The target is DNMP kinase from Marseilleviridae.

Target sequence: MRVAFGPFMRSGKDTACLFLQKEYGGKILSFSWLLYKACNQLQETLGIPVEKDRNLLLQVGAYAKEKDPLVFVKQVREQIELNREGNIFVSDVRRKEEADMLKTQGFILIKILRDVPREYSEMEEKASALDVWDIVLDNNGTLQDFEESLKLILSR

Starting minibinder: SAQEEENARLRKIYKAEGRELLAELRRLGAAGDPEREGNLFTLESALEEFIEGYEDPGDMEDALAEYRAHIDQ

The two are predicted to dock like this:
């Protein structure tokens, strides 16, 4: 089973991955993990509080992609190649190059929609508009409703 | 109503538990295990979503049980 979720924050994409890992076993991967790790290490080294800093993430991300446009994609691809036989769940598809790589690896891409307050994100809206999403899943019921929907979609 | 007041109290308790789990998660670190690093990263994101977005005490109780099970792995 190879399934990836995106693009909106607070949509339940991470909860979906945790549920599927518990239900079916497998590995959870994230395109953003390496960037967050680099930013956390930078903050720690400088002796400032380790916290989510959107401006820092944007600047470090831009620098990294200037040096290697595929750096964040490569780390996920390498992990997929190391785990050829297991289930793999990806929690944060937000770019065309990420989606394109996943489709070459046999992934089903699911867009999760949830009506919750969140800050507007141009990146998330652009990702949502991409012609890459195989399934659109509504997450506006209970947690149990969501988990049942995931099982129904993926049991076939 | 009394139901709404009880739900509000439970909501506060469960959000505080979520914040405690998030703090515990940040202290644990990966300990040199890449698979565990990925799982803890995803769990951190799910806990942030829980603290800010969950309203129903039943959903909150169920979610916290799942998150604790993942931490204890």

All structures and binding changes here are computed predictions, and none has been confirmed by measurement.

## Variant 1: Y67M

Problem: Does Y67M lose or gain affinity relative to the starting design?

Solution: It is predicted to lose affinity. In binder helix 3, Y67 rests against target L18, while the methionine variant cannot be placed reliably. A flat ring may cover that leucine better than a flexible chain. The start remains the running best.

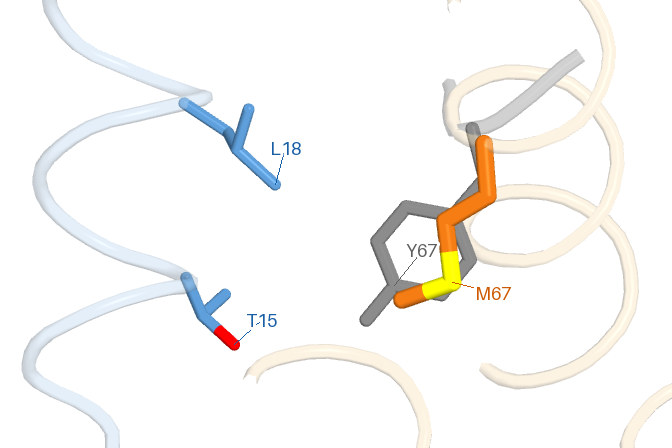
Y67M with the old side chain gray, the new one orange, and target T15 and L18 blue. Throughout, dashed lines are the polar contacts of just the one model drawn; the discussion ignores those that don't recur across predictions.

## Variant 2: E66Y

Problem: Would E66Y be worth keeping for binding?

Solution: Not especially; predicted binding barely changes. In binder helix 3, E66 forms a salt bridge with target K22 but lies near the like-charged target E147. Tyrosine instead lies against target L18 and F19 and hydrogen-bonds to their backbone, so gains and losses may cancel.

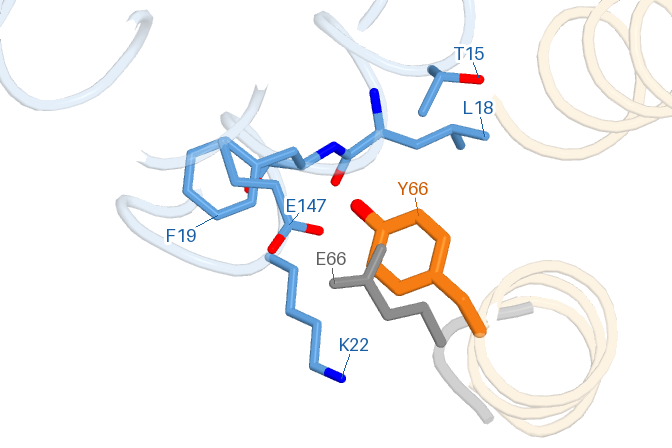
E66Y beside target L18, F19, K22 and E147.

## Variant 3: E37R

Problem: Should the E37R variant bind worse than the running best?

Solution: Yes, it is expected to bind worse. In binder helix 2, E37 touches target W33 and pairs with target K37. The arginine variant has no dependable placement, plausibly because it turns attraction to that lysine into repulsion.

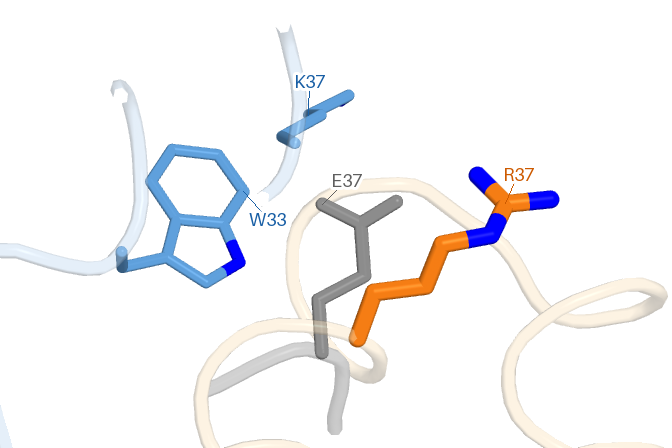
E37R laid onto the earlier design's pose, with target W33 and K37.

## Variant 4: H70F

Problem: What happens to binding with H70F?

Solution: Modelled binding stays put, and the edit is not kept. In binder helix 3, H70 contacts target L18 and hydrogen-bonds to its backbone. Phenylalanine retains only the packing, suggesting that a similarly sized ring can do without the bond.

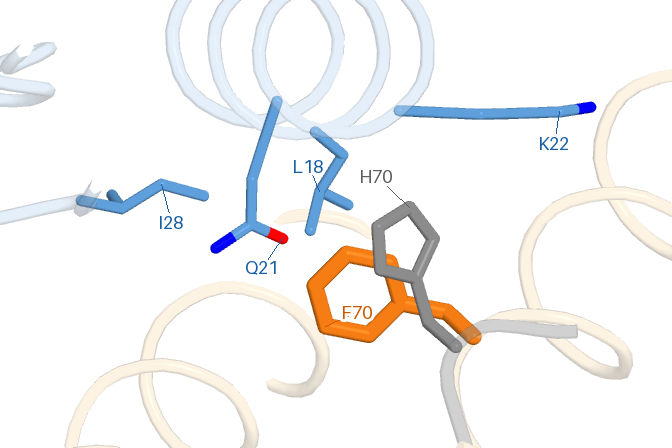
H70F near target L18, Q21, K22 and I28.

## Variant 5: Y54L

Problem: In which direction does Y54L shift affinity?

Solution: Downward, by prediction. Y54, in a binder loop, only grazes target T15, R114 and L143, and the leucine variant's placement is uncertain. Such faint contacts do not explain the loss.

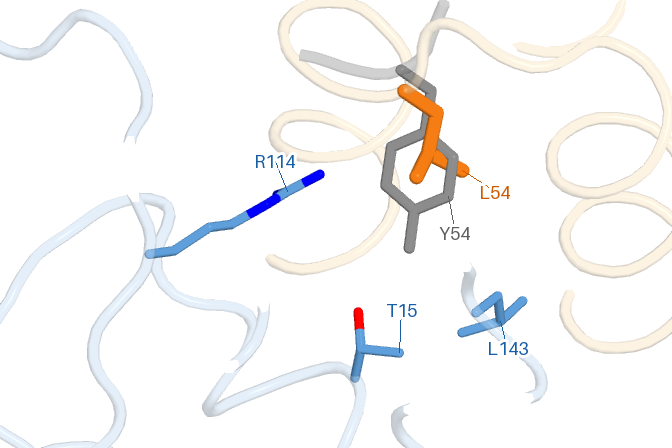
Y54L with target T15, R114 and L143.

## Variant 6: F41H

Problem: Does F41H lose or gain affinity?

Solution: Neither, as computed, so F41 stays. This residue of binder helix 2 nestles against target S30, S32, W33 and Y36. Histidine still packs against the last three and hydrogen-bonds to the serines, which may offset its less hydrophobic surface.

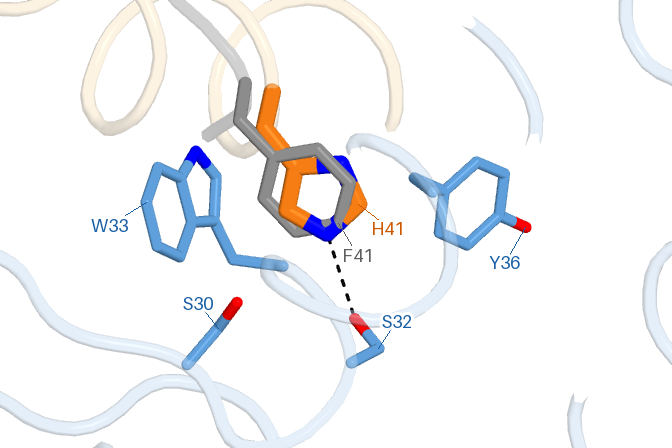
F41H among target S30, S32, W33 and Y36.

## Variant 7: E52L

Problem: If E52L were adopted, would it be worth keeping?

Solution: No, predicted binding declines. In binder helix 2, E52 lies along target R10 and forms a salt bridge with it. With leucine, no clear binding arrangement emerges, probably because a hydrocarbon cannot replace the charge pair.

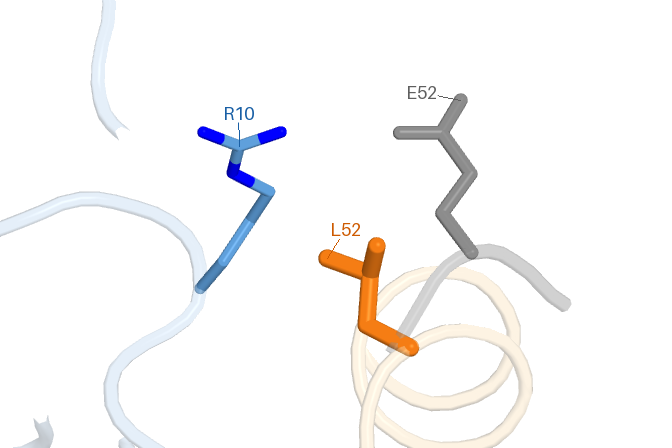
E52L beside target R10.

## Variant 8: L25A

Problem: Should the L25A variant bind worse than the running best?

Solution: No, it is predicted to bind better and becomes the running best. Neither leucine nor alanine at this site in binder helix 1 makes lasting contact with the target, so the contacts leave the gain unexplained.

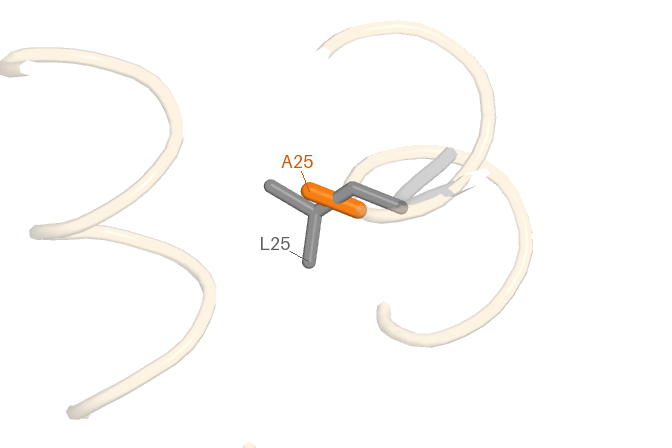
L25A, with no target residue close enough to draw.

## Variant 9: L43A

Problem: What happens to binding when L43A is introduced?

Solution: Computed binding decreases sharply. L43, in binder helix 2, only brushes target L18, yet the alanine variant cannot be positioned with confidence. That light contact hardly explains the drop; the leucine may also support the binder's own fold.

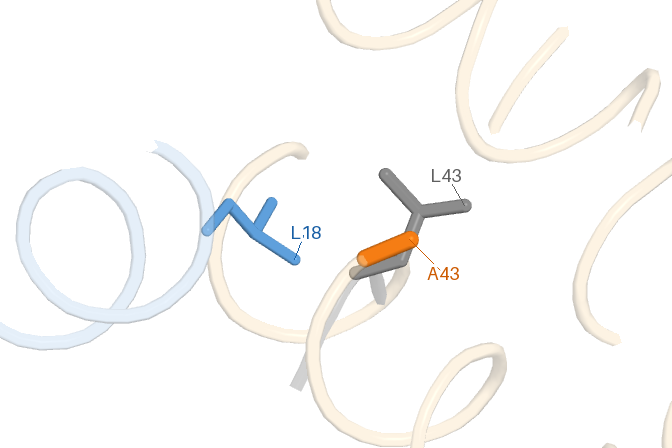
L43A near target L18.

## Variant 10: T42H

Problem: Which way does T42H move affinity?

Solution: Downward; affinity is expected to drop. In binder helix 2, T42 fits against target D14, L18 and I28. Histidine hydrogen-bonds to target D14 and touches I28 and S30 but leaves L18, while binder F41 loses its contact with target S32. The ring may be too bulky here.

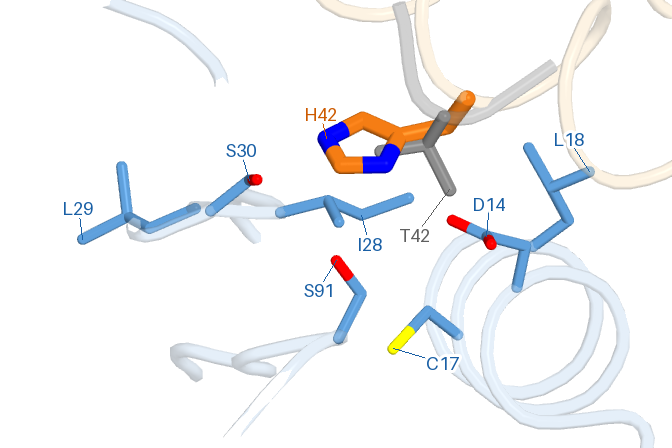
T42H among target D14, L18, I28 and S30.

## Variant 11: E49I

Problem: Does E49I lose or gain affinity relative to the running best?

Solution: It loses a great deal of predicted affinity. In binder helix 2, E49 leans on target R10, though close to the negative target D14. The isoleucine variant yields no trustworthy complex. Glutamate's reach and charge beside the arginine seem to outweigh any repulsion.

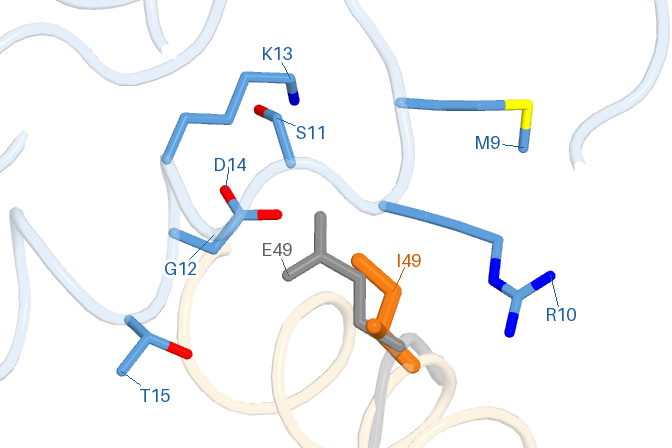
E49I beside the target stretch from M9 to T15, including R10 and D14.

## Variant 12: E66L

Problem: Would E66L be worth keeping for binding?

Solution: Yes, predicted binding improves greatly, making L25A+E66L the running best. In the L25A design, binder E66 sits near target E147 without its earlier salt bridge. Leucine removes that like charge and packs against target L18, F19 and K22. Binder L43, A69 and H70 gain packing with target L18, K22 and Q21 respectively, while binder S45 loses its packing with target D14.

Tyrosine also removes the charge, but without benefit in the starting design, so leucine's fit to this largely hydrophobic patch probably matters.

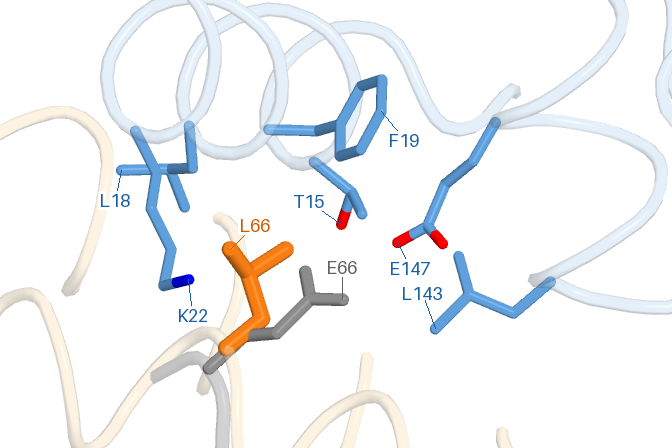
E66L with target L18, F19, K22 and E147.

## Variant 13: A69G

Problem: Should the A69G variant bind worse than the running best?

Solution: No, it is modelled to bind about the same, and A69 stays. This alanine in binder helix 3 touches target K22. Glycine gives up the contact, which apparently contributes little.

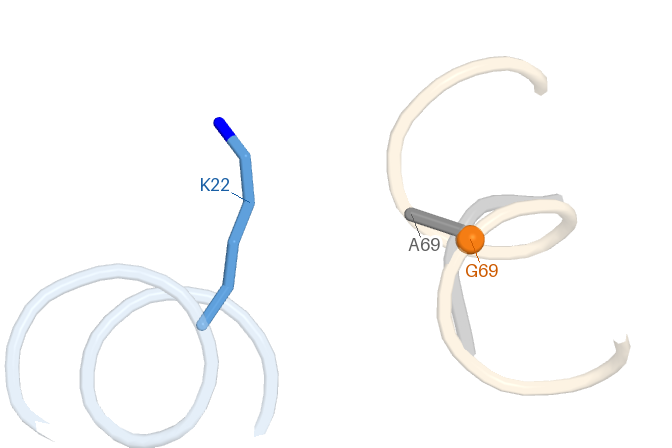
A69G beside target K22.

## Variant 14: L43E

Problem: What does introducing L43E do to binding?

Solution: Predicted binding decreases. Binder L43 now sits against target L18, which glutamate scarcely reaches. Binder F41 also loses target W33, although binder S45 regains packing with target D14. A charge likely suits this hydrophobic spot poorly.

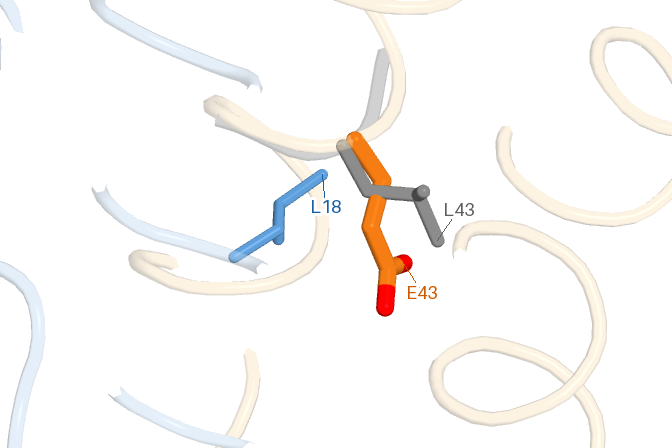
L43E near target L18.

## Variant 15: H70W

Problem: In which direction does H70W shift affinity?

Solution: Steeply downward, as computed. Binder H70 touches target L18 and Q21 and hydrogen-bonds to the L18 backbone. Tryptophan still touches L18 but bonds to Q21 instead. Binder N39 gains a hydrogen bond to the target I28 backbone, yet binder L66 loses target L18 and K22. The larger ring may disturb the neighbouring packing.

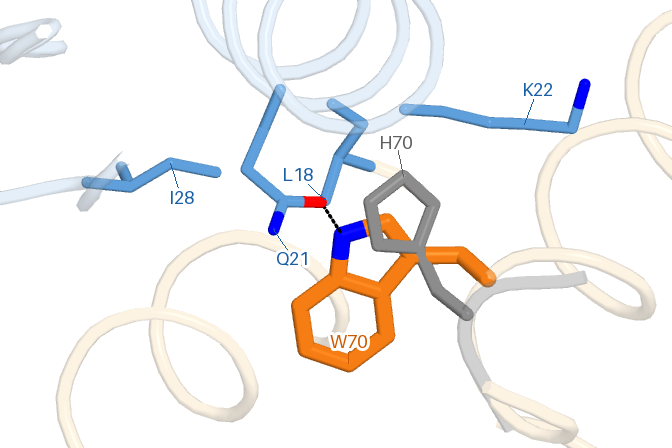
H70W with target L18, Q21, K22 and I28.

## Variant 16: A46N

Problem: Does A46N lose or gain affinity?

Solution: A large loss is predicted. In binder helix 2, A46 sits against target D14. Asparagine adds hydrogen bonds to target D14 and T15 and contact with L18, but binder Y67 loses its hydrogen bond to target T15. The new bonds may not repay the cost of burying a larger, polar group.

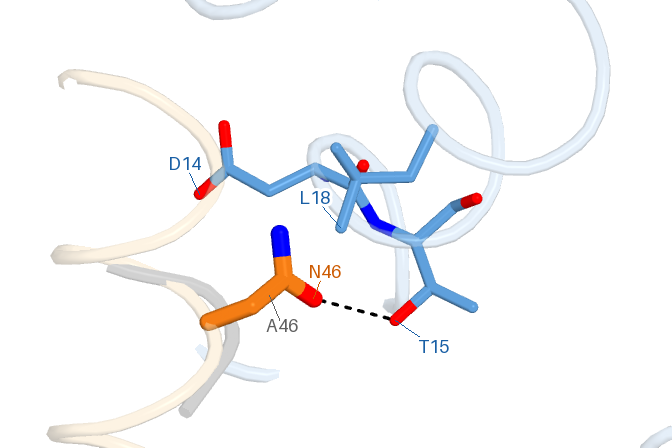
A46N beside target D14, T15 and L18.

## Variant 17: Y54D

Problem: If Y54D were adopted, would it be worth keeping?

Solution: Yes, modelled binding improves, and Y54D joins the running best. Binder Y54 skims target T15 and R114, whereas aspartate makes no persistent contact. Elsewhere, binder N39 gains packing with target Q21 and a hydrogen bond to the target I28 backbone, and the backbone of binder E49 bonds to target R10.

Since leucine here fares worse in the starting design, losing the ring is unlikely to be enough. Aspartate may favor a loop shape that seats helix 2 better.

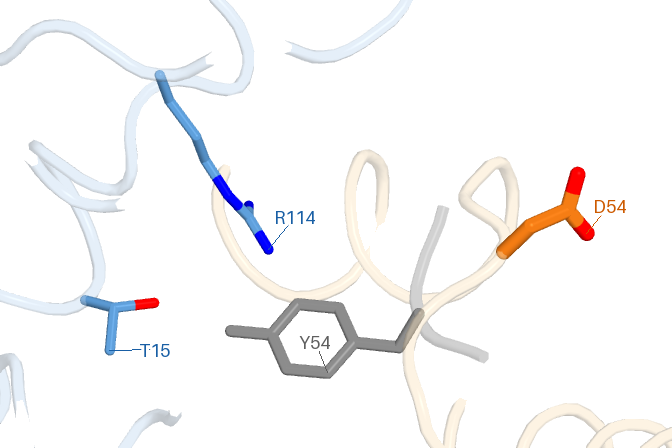
Y54D with target T15 and R114.

## Variant 18: N39T

Problem: Should the N39T variant bind worse than the running best?

Solution: No, about the same is expected, so N39 stays. In binder helix 2, it touches target Q21 and I28 and bonds to the I28 backbone. Threonine packs and hydrogen-bonds with Q21 alone, and binder H70 replaces binder Q73 as another partner for that glutamine. The exchange appears even.

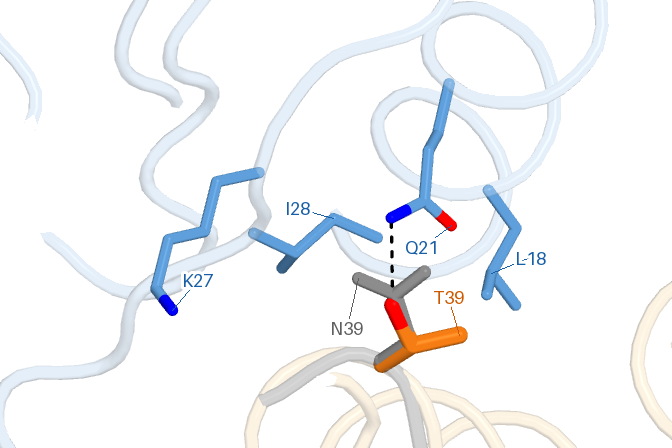
N39T near target L18, Q21, K27 and I28.

## Variant 19: L43K

Problem: What happens to binding with L43K?

Solution: Predicted binding falls sharply. Lysine contacts target L18 as leucine does, but binder N39 loses packing with target Q21 and I28, and binder A69 with target K22. Binder N39 and H70 gain hydrogen bonds to target Q21. As with glutamate, a charge seems to unsettle this hydrophobic site.

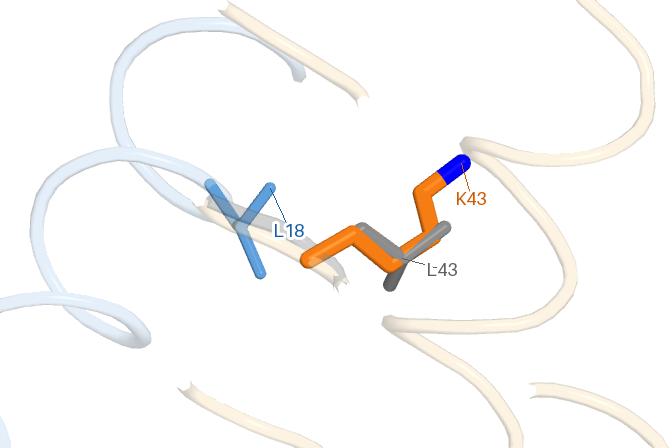
L43K beside target L18.

## What the predictions favor

The overall best is L25A+Y54D+E66L, predicted to bind far better than the start.

Final sequence: SAQEEENARLRKIYKAEGRELLAEARRLGAAGDPEREGNLFTLESALEEFIEGDEDPGDMEDALALYRAHIDQ

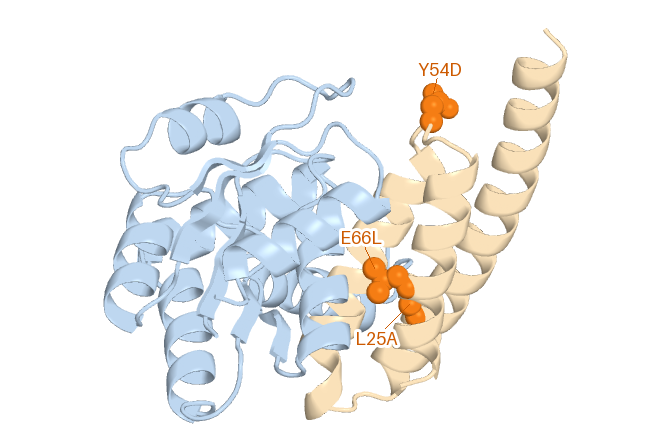
The final complex, with the target pale blue, the binder pale orange and side chains that differ from the start as orange spheres.

The predictions favor hydrophobic cover around target L18, F19 and K22 from binder helices 2 and 3: leucine at 43 and 66, tyrosine at 67 and a modest ring at 70. Phenylalanine or histidine at binder 41 suits target W33 and Y36. They also favor glutamate at binder 37, near target W33 and K37, and at 49 and 52, near target R10. Alanine at binder 25 and aspartate at 54 appear to help indirectly, while 39 and 69 tolerate the edits tried.

On the binder, they disfavor shrinking or charging 43, adding bulk at 42, 46 or 70 with histidine, asparagine or tryptophan respectively, reversing the charge at 37, and placing aliphatic side chains at 49, 52 or 54. An added hydrogen bond is not, by itself, a sign of better predicted binding.